Shaping a nanobody against a DUF721 protein

The target is the DUF721 domain-containing protein from Candidatus Yanofskybacteria.

Target sequence: MFKNTTGFFLRKRKSIEDELSMKLKIDEVFARFVKEEVLKKTDLDYHLSYTINKGIIKIELDNKLIAQEIALKIRILENELRNEGIIFRKLLI

Starting nanobody and first template, numbered sequentially rather than by an antibody scheme: QVQLQESGGGLVQAGGSLRLSCAKSGRTSSDYSMGWFRQAPGKEREFVAAISRSGDYTNYADSVKGRFTILRDKGMNTAYLQMNSLEPEDTAVYYCAAMPILSEYLFYVLFWGQGTQVTVSS

Computed backbone of the complex, before any changes:
Amino acid sequence: MFKNTTGFFLRKRKSIEDELSMKLKIDEVFARFVKEEVLKKTDLDYHLSYTINKGIIKIELDNKLIAQEIALKIRILENELRNEGIIFRKLLI
Amino acid sequence: QVQLQESGGGLVQAGGSLRLSCAKSGRTSSDYSMGWFRQAPGKEREFVAAISRSGDYTNYADSVKGRFTILRDKGMNTAYLQMNSLEPEDTAVYYCAAMPILSEYLFYVLFWGQGTQVTVSS
Repeated sequence: MFKNTTGFFLRKRKSIEDELSMKLKIDEVFARFVKEEVLKKTDLDYHLSYTINKGIIKIELDNKLIAQEIALKIRILENELRNEGIIFRKLLI
Repeated sequence: QVQLQESGGGLVQAGGSLRLSCAKSGRTSSDYSMGWFRQAPGKEREFVAAISRSGDYTNYADSVKGRFTILRDKGMNTAYLQMNSLEPEDTAVYYCAAMPILSEYLFYVLFWGQGTQVTVSS
């Protein structure tokens, strides 16, 4: 078992890289969407995080104005996630 | 690039069986988790089944558990979906999918096949 340690670390590293790839894609979609559909030319401070539980993606924001704009355009955000290959059950804010 | 080609779709009577195949090809050294999704007219594409890179782990949608079996052939880069006890509600275009990881509820599909029609008549 210990003699195969290199193979174990490579498989663990690969799994982490795959999960990071998915998270980076979701981060990219959210950042692009907020910039292009919500902020446009406005320079508002915000902090966006999200949780994923059983296919439910829940967005959490400190800024109510941005959160309301995202909620109004939630269908566009859902479509952008799906266009990038992310398949989920629900998107909540 | 990875290319996926489905085959085995067609018309079958309710209660019947059908086996779909998905051949993976292309210039990649990476292996993937493989899966099947389906889309009926007017509905969103939904998850059916997935199998890990090694073949050791599988995941199924509740609607197909006990009726469908996902398999993969070691060294041939092919995934199969054995569909038994077919119902008219299984009628859809079935898509093969290549994914970096196996998951249960949230999926990230890197490559899609072209789709194959499955029609289940009463």

Every structure and outcome here reflects a prediction model's view of the interface, not a laboratory measurement.

Do the nanobody changes Leu106Asn and Tyr108Asp affect binding? They seem to: predicted binding weakens. In the template's CDR3 loop, Leu106 rests against target Met22, Ile52 and Phe88, and Tyr108 against target Met22, Lys25, Gly85 and Ile86. The variant cannot be placed reliably, but short polar side chains probably suit this largely hydrophobic surface poorly. Neither change is kept.

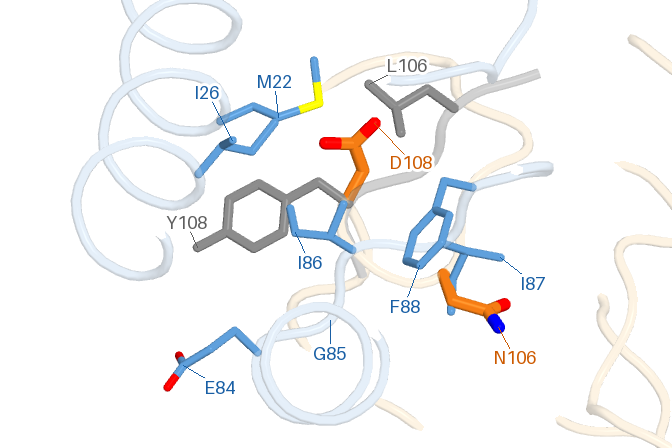
Leu106Asn and Tyr108Asp overlaid on the template's pose, with old side chains gray, new ones orange and target residues, including Met22, Ile86 and Phe88, blue. Only one of the repeated predictions is pictured each time, with dashes for its possible hydrogen bonds; the text goes by what most predictions agree on, which may be fewer bonds.

Should we worry that Phe107His and Tyr108Leu might spoil binding? Yes, binding is predicted to worsen. The binder's Phe107 lies against target Ile87, and their backbones share a hydrogen bond. A more polar ring here, or the loss of the neighboring tyrosine ring, could loosen the packing, though the variant's position is too uncertain to tell. The template stays.

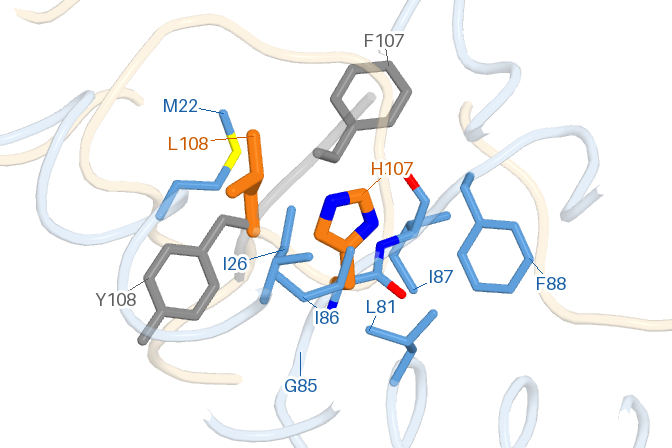
Phe107His and Tyr108Leu overlaid on the template's pose near target Met22, Ile86 and Ile87.

Will the target be bound less tightly after Pro100Leu and Ile101Thr? No, far more tightly, by prediction. Both original CDR3 residues touch target Asp18. Leu100 keeps that contact while Thr101 has no steady partner, and the binder shifts so that its Leu102 meets target Glu19 and Met22. Replacing the rigid proline may let the loop settle against the helix, but the two effects cannot be separated. Both changes enter the template.

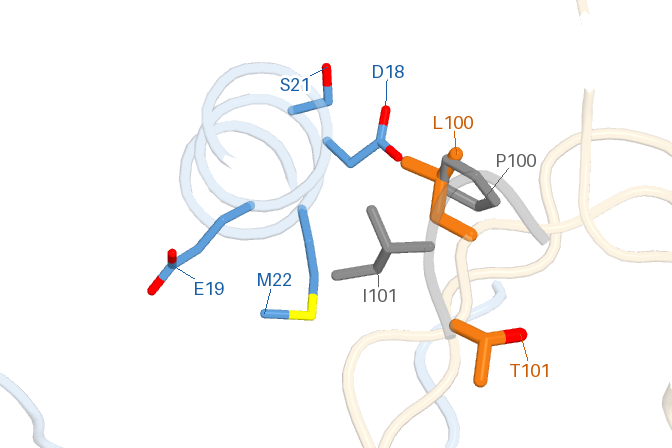
Pro100Leu and Ile101Thr beside target Asp18, Glu19, Ser21 and Met22.

Can a variant with Leu102Ile and Tyr105Trp out-bind the template? Yes, it is predicted to. Ile102 retains the contacts with target Glu19 and Met22 and also reaches Asp18. Trp105 lies against target Lys54 and Arg89, as the tyrosine does. Its broader ring may offer a better face to these long, positively charged side chains, and isoleucine's branching may fit the helix better. Both changes carry forward.

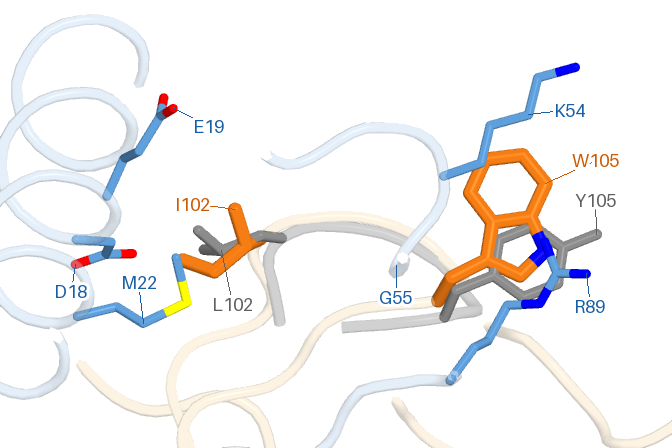
Leu102Ile and Tyr105Trp with target Asp18, Glu19, Met22, Lys54 and Arg89.

Do Asp31Glu and Val109Gln make a difference to binding? Apparently so: modelled binding weakens sharply. Asp31, in CDR1, has no steady target contact, whereas Val109, in CDR3, forms a backbone hydrogen bond with target Gly85. No trustworthy pose emerges for the variant. Valine favors an extended backbone, so glutamine might support that bond less well, although the CDR1 change could also matter. Both are dropped.

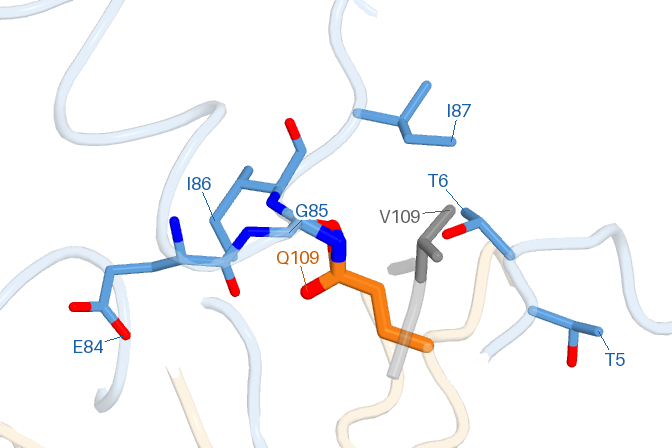
Val109Gln with target Glu84, Gly85, Ile86 and Ile87.

Is there reason to fear that Trp105Val and Phe107Glu could harm binding? Yes, it is predicted to become much worse. This round removes the rings that meet target Lys54, Arg89 and Ile87, and leaves the binder without a reliable placement. Valine is probably too short to replace tryptophan, and a charged glutamate is an unlikely partner for isoleucine. The template is unchanged.

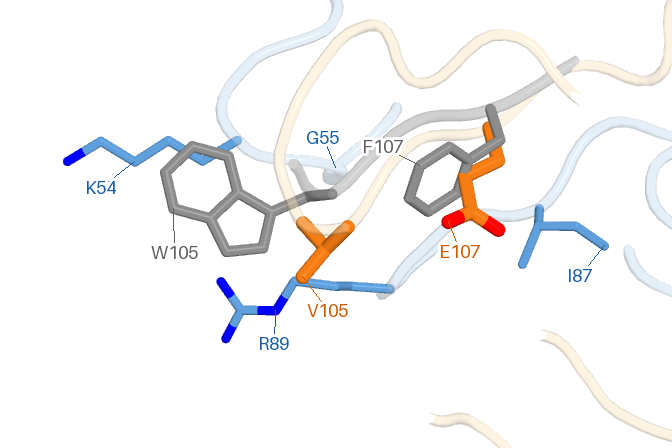
Trp105Val and Phe107Glu with target Lys54, Gly55, Ile87 and Arg89.

Will Thr101Ile and Phe107Met loosen the hold on the target? No, the predicted hold is far tighter. Binder position 101 returns to isoleucine, still without a steady target contact. Met107 preserves both the backbone hydrogen bond and the packing with target Ile87, so the contacts do not explain the gain. Flexible methionine may fit more closely, or isoleucine may steady the loop. Both changes join the template.

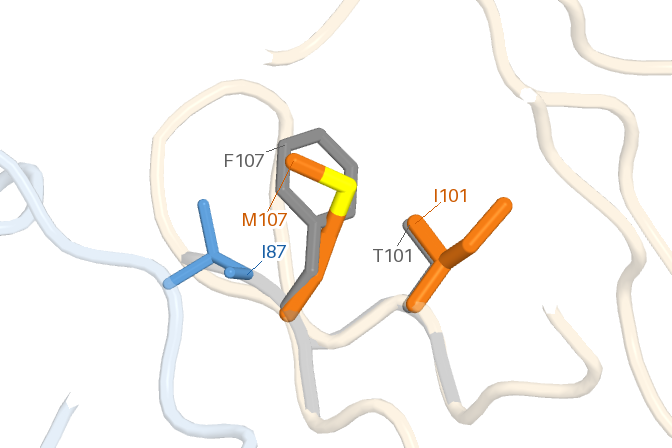
Thr101Ile and Phe107Met with target Ile87.

Can the variant carrying Leu100Ala and Tyr108Leu bind better than the template? No, it falls far short in the prediction. Ala100 still touches target Asp18, and Leu108 keeps the tyrosine's partners, target Ser21, Met22, Lys25, Gly85 and Ile86. However, binder Ile102 loses target Met22. The smaller side chains may fill the same space less well, and moving binder Arg53 away from the like charge of target Lys14 evidently does not compensate. Neither change stays.

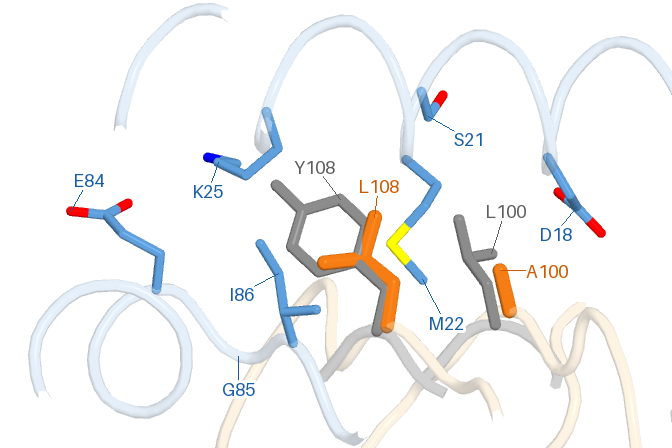
Leu100Ala and Tyr108Leu among target Asp18, Ser21, Met22, Lys25 and Ile86.

Do Arg53Tyr and Leu100Ser alter binding? They appear to: computed binding weakens. Arg53, in CDR2, forms a salt bridge with target Asp18 despite lying against the positive Lys14. Tyr53 instead meets target Arg11, while Ser100 hydrogen-bonds to Asp18. The pose shifts, parting binder Ile102 from target Asp18 and binder Tyr108 from target Lys25. The new hydrogen bond seems not to repay these losses, and the template stands.

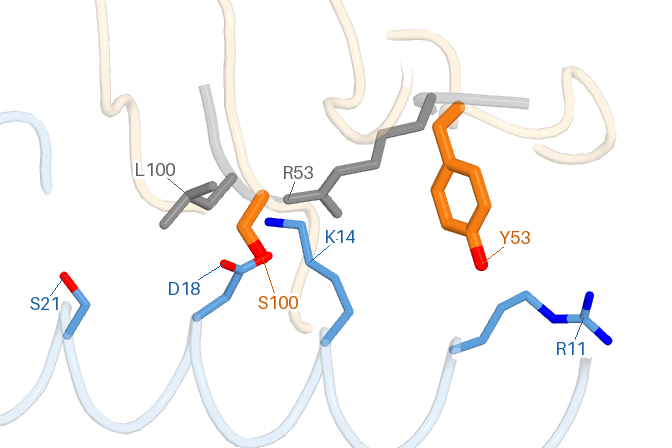
Arg53Tyr and Leu100Ser with target Arg11, Lys14, Asp18 and Ser21.

Should we be concerned about binding after Arg53Gln and Tyr108Phe? Yes, a large loss is predicted. Gln53 gives up the salt bridge and only grazes target Leu10, while Phe108, lacking the hydroxyl, loses target Gly85. The binder moves, bringing its Phe47, Asn59 and Met107 against target Phe2 and drawing its Leu106 off target Ile52. The charge, the hydroxyl or both may help hold the template's orientation. Both changes are discarded.

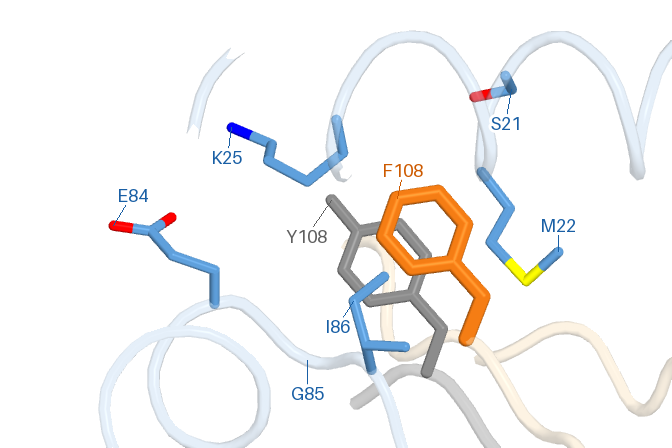
Tyr108Phe with target Ser21, Met22, Lys25, Gly85 and Ile86.

Will binding be less tight with Leu100Tyr and Met107Glu? Yes, it is expected to be. Tyr100 touches target Ser21 as well as Asp18, and Glu107 keeps the backbone bond and packing with target Ile87, while binder Arg53 stops leaning on target Lys14. So little is lost that the cause is unclear, but a charge beside isoleucine or an oversized ring beside the helix could be costly. The template remains.

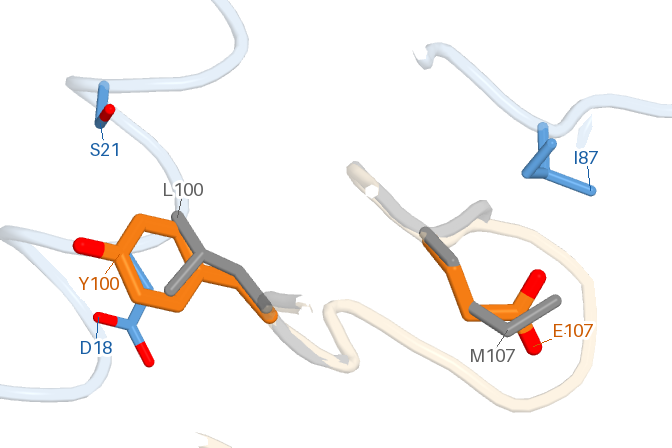
Leu100Tyr and Met107Glu beside target Asp18, Ser21 and Ile87.

Can Trp105Glu with Met107Gln outdo the template? No, predicted binding falls far short. Glutamate might seem a natural partner for target Lys54 and Arg89, yet the variant finds no dependable pose. Those residues may favor a broad ring over an opposite charge, and glutamine also puts a polar group where methionine meets target Ile87. Neither change is adopted.

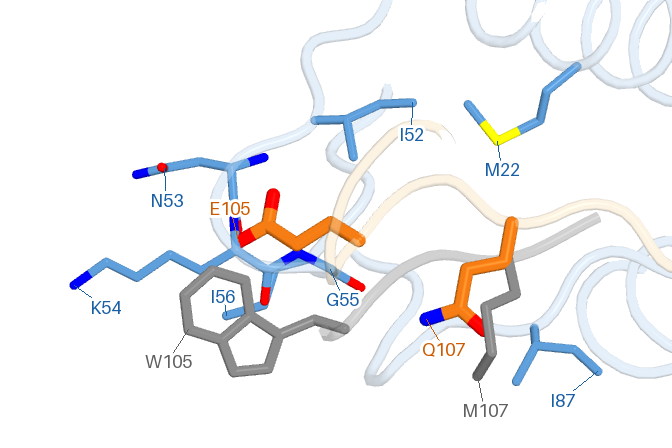
Trp105Glu and Met107Gln overlaid on the template's pose near target Ile52, Lys54 and Ile87.

Do Ile102His and Trp105Asp influence binding? They seem to: it is predicted to weaken greatly. His102 hydrogen-bonds to target Glu19 and still touches Met22, but leaves Asp18. Asp105 gains a backbone hydrogen bond with target Arg89 and loses Lys54. In the shifted pose, binder Arg53 parts from target Lys14 and Asp18. The new bonds apparently cannot replace the lost packing and salt bridge, so the template is retained.

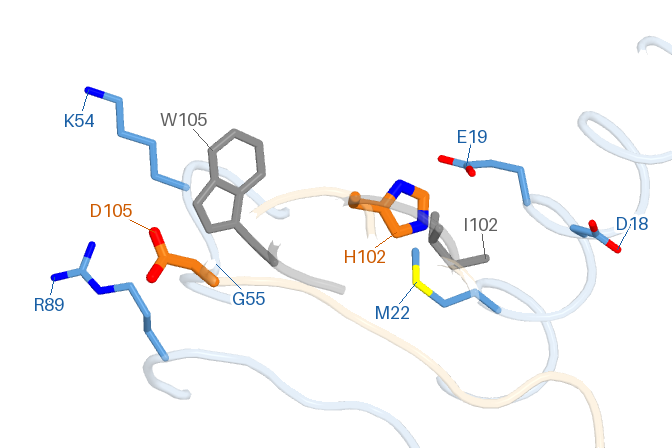
Ile102His and Trp105Asp with target Asp18, Glu19, Met22, Lys54 and Arg89.

Should we worry that Arg53Trp and Trp105Asp might undermine binding? Yes, modelled binding is far worse. The pose moves, and Trp53 lies against target Arg11, with no salt bridge to Asp18. Asp105 touches both target Lys54 and Arg89 but forms a salt bridge with neither. Losing the arginine's charge and losing the ring at 105 are both plausible causes. The pair is set aside.

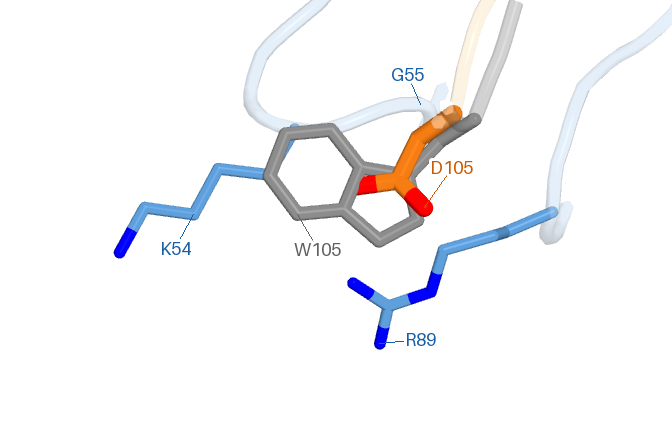
Trp105Asp beside target Lys54, Gly55 and Arg89.

Will the target be held less tightly after Ile102Leu and Trp105Tyr? Yes, less tightly, according to the prediction. Leu102 still meets target Asp18, Glu19 and Met22, and Tyr105 still meets target Lys54 and Arg89. With the partners unchanged, the difference presumably lies in how closely the shapes match. This round reverses an earlier gain and again favors Ile102 with Trp105, so the template keeps them.

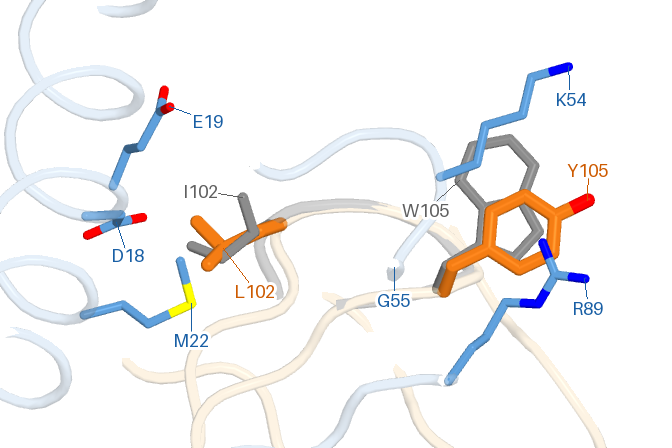
Ile102Leu and Trp105Tyr with target Asp18, Glu19, Met22, Lys54 and Arg89.

Can a variant with Leu100Pro and Trp105Tyr out-bind the template? No, it is predicted to fall far short. Both positions keep their target partners, but the pose shifts. Binder Ile101 gains target Met22 and binder Tyr108 hydrogen-bonds to target Ser21, while binder Ile102 leaves target Asp18 and binder Arg53 leaves target Lys14. Proline may bend the loop unfavorably, although the tyrosine could share the cost. Neither change is kept.

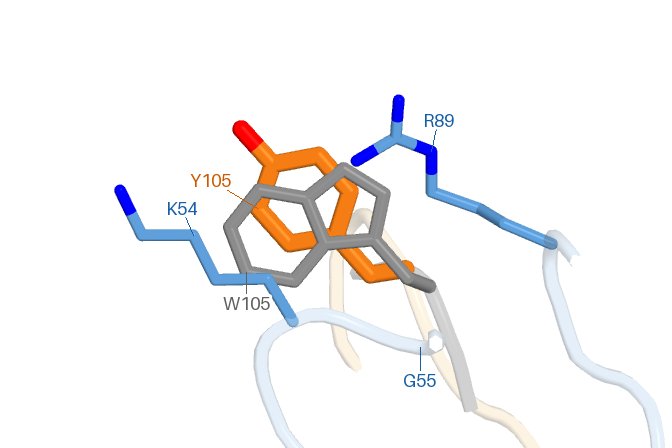
Trp105Tyr beside target Lys54, Gly55 and Arg89.

The best design overall carries Pro100Leu, Leu102Ile, Tyr105Trp and Phe107Met, all in CDR3. Its interface is modelled with confidence, and it is predicted to bind far better than the starting nanobody.

Its sequence is: QVQLQESGGGLVQAGGSLRLSCAKSGRTSSDYSMGWFRQAPGKEREFVAAISRSGDYTNYADSVKGRFTILRDKGMNTAYLQMNSLEPEDTAVYYCAAMLIISEWLMYVLFWGQGTQVTVSS

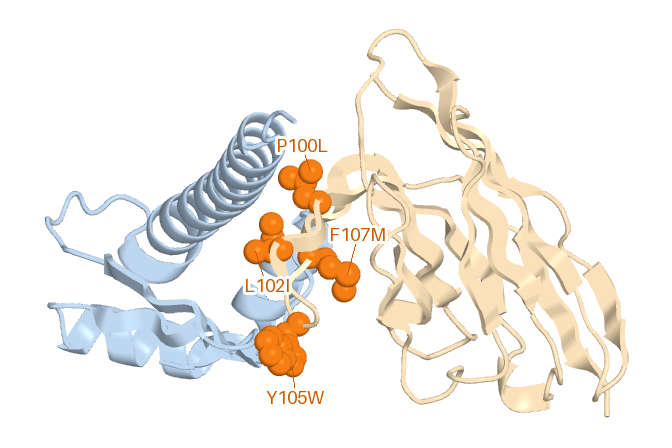
The whole final complex, with the target pale blue, the binder pale orange and side chains that differ from the start as orange spheres.

For this target, the predictions favor a largely hydrophobic CDR3 spanning a helix and the nearby loops. Against the helix, they prefer medium-sized aliphatic side chains: Leu100 at target Asp18, and Ile102 at target Asp18, Glu19 and Met22. Binder Arg53 adds a salt bridge to Asp18, and every variant lacking it fares worse. Against target Lys54 and Arg89, the favored partner is the broad ring of Trp105.

Between these sites, the favored binder sets Leu106 against target Met22, Ile52 and Phe88, and uses Tyr108 to link the helix with target Gly85 and Ile86. Nonpolar Met107 and Val109 make backbone hydrogen bonds to target Ile87 and Gly85 respectively, with framework Phe37 also resting on Ile87.

The predictions argue against proline or very small residues at binder position 100, small or acidic residues at 105, and polar replacements across 106 to 109. Because the changes come in pairs, these preferences for single positions remain inferences. Across the rounds, an added hydrogen bond or a seemingly complementary charge does not improve predicted binding when it comes at the expense of the existing fit.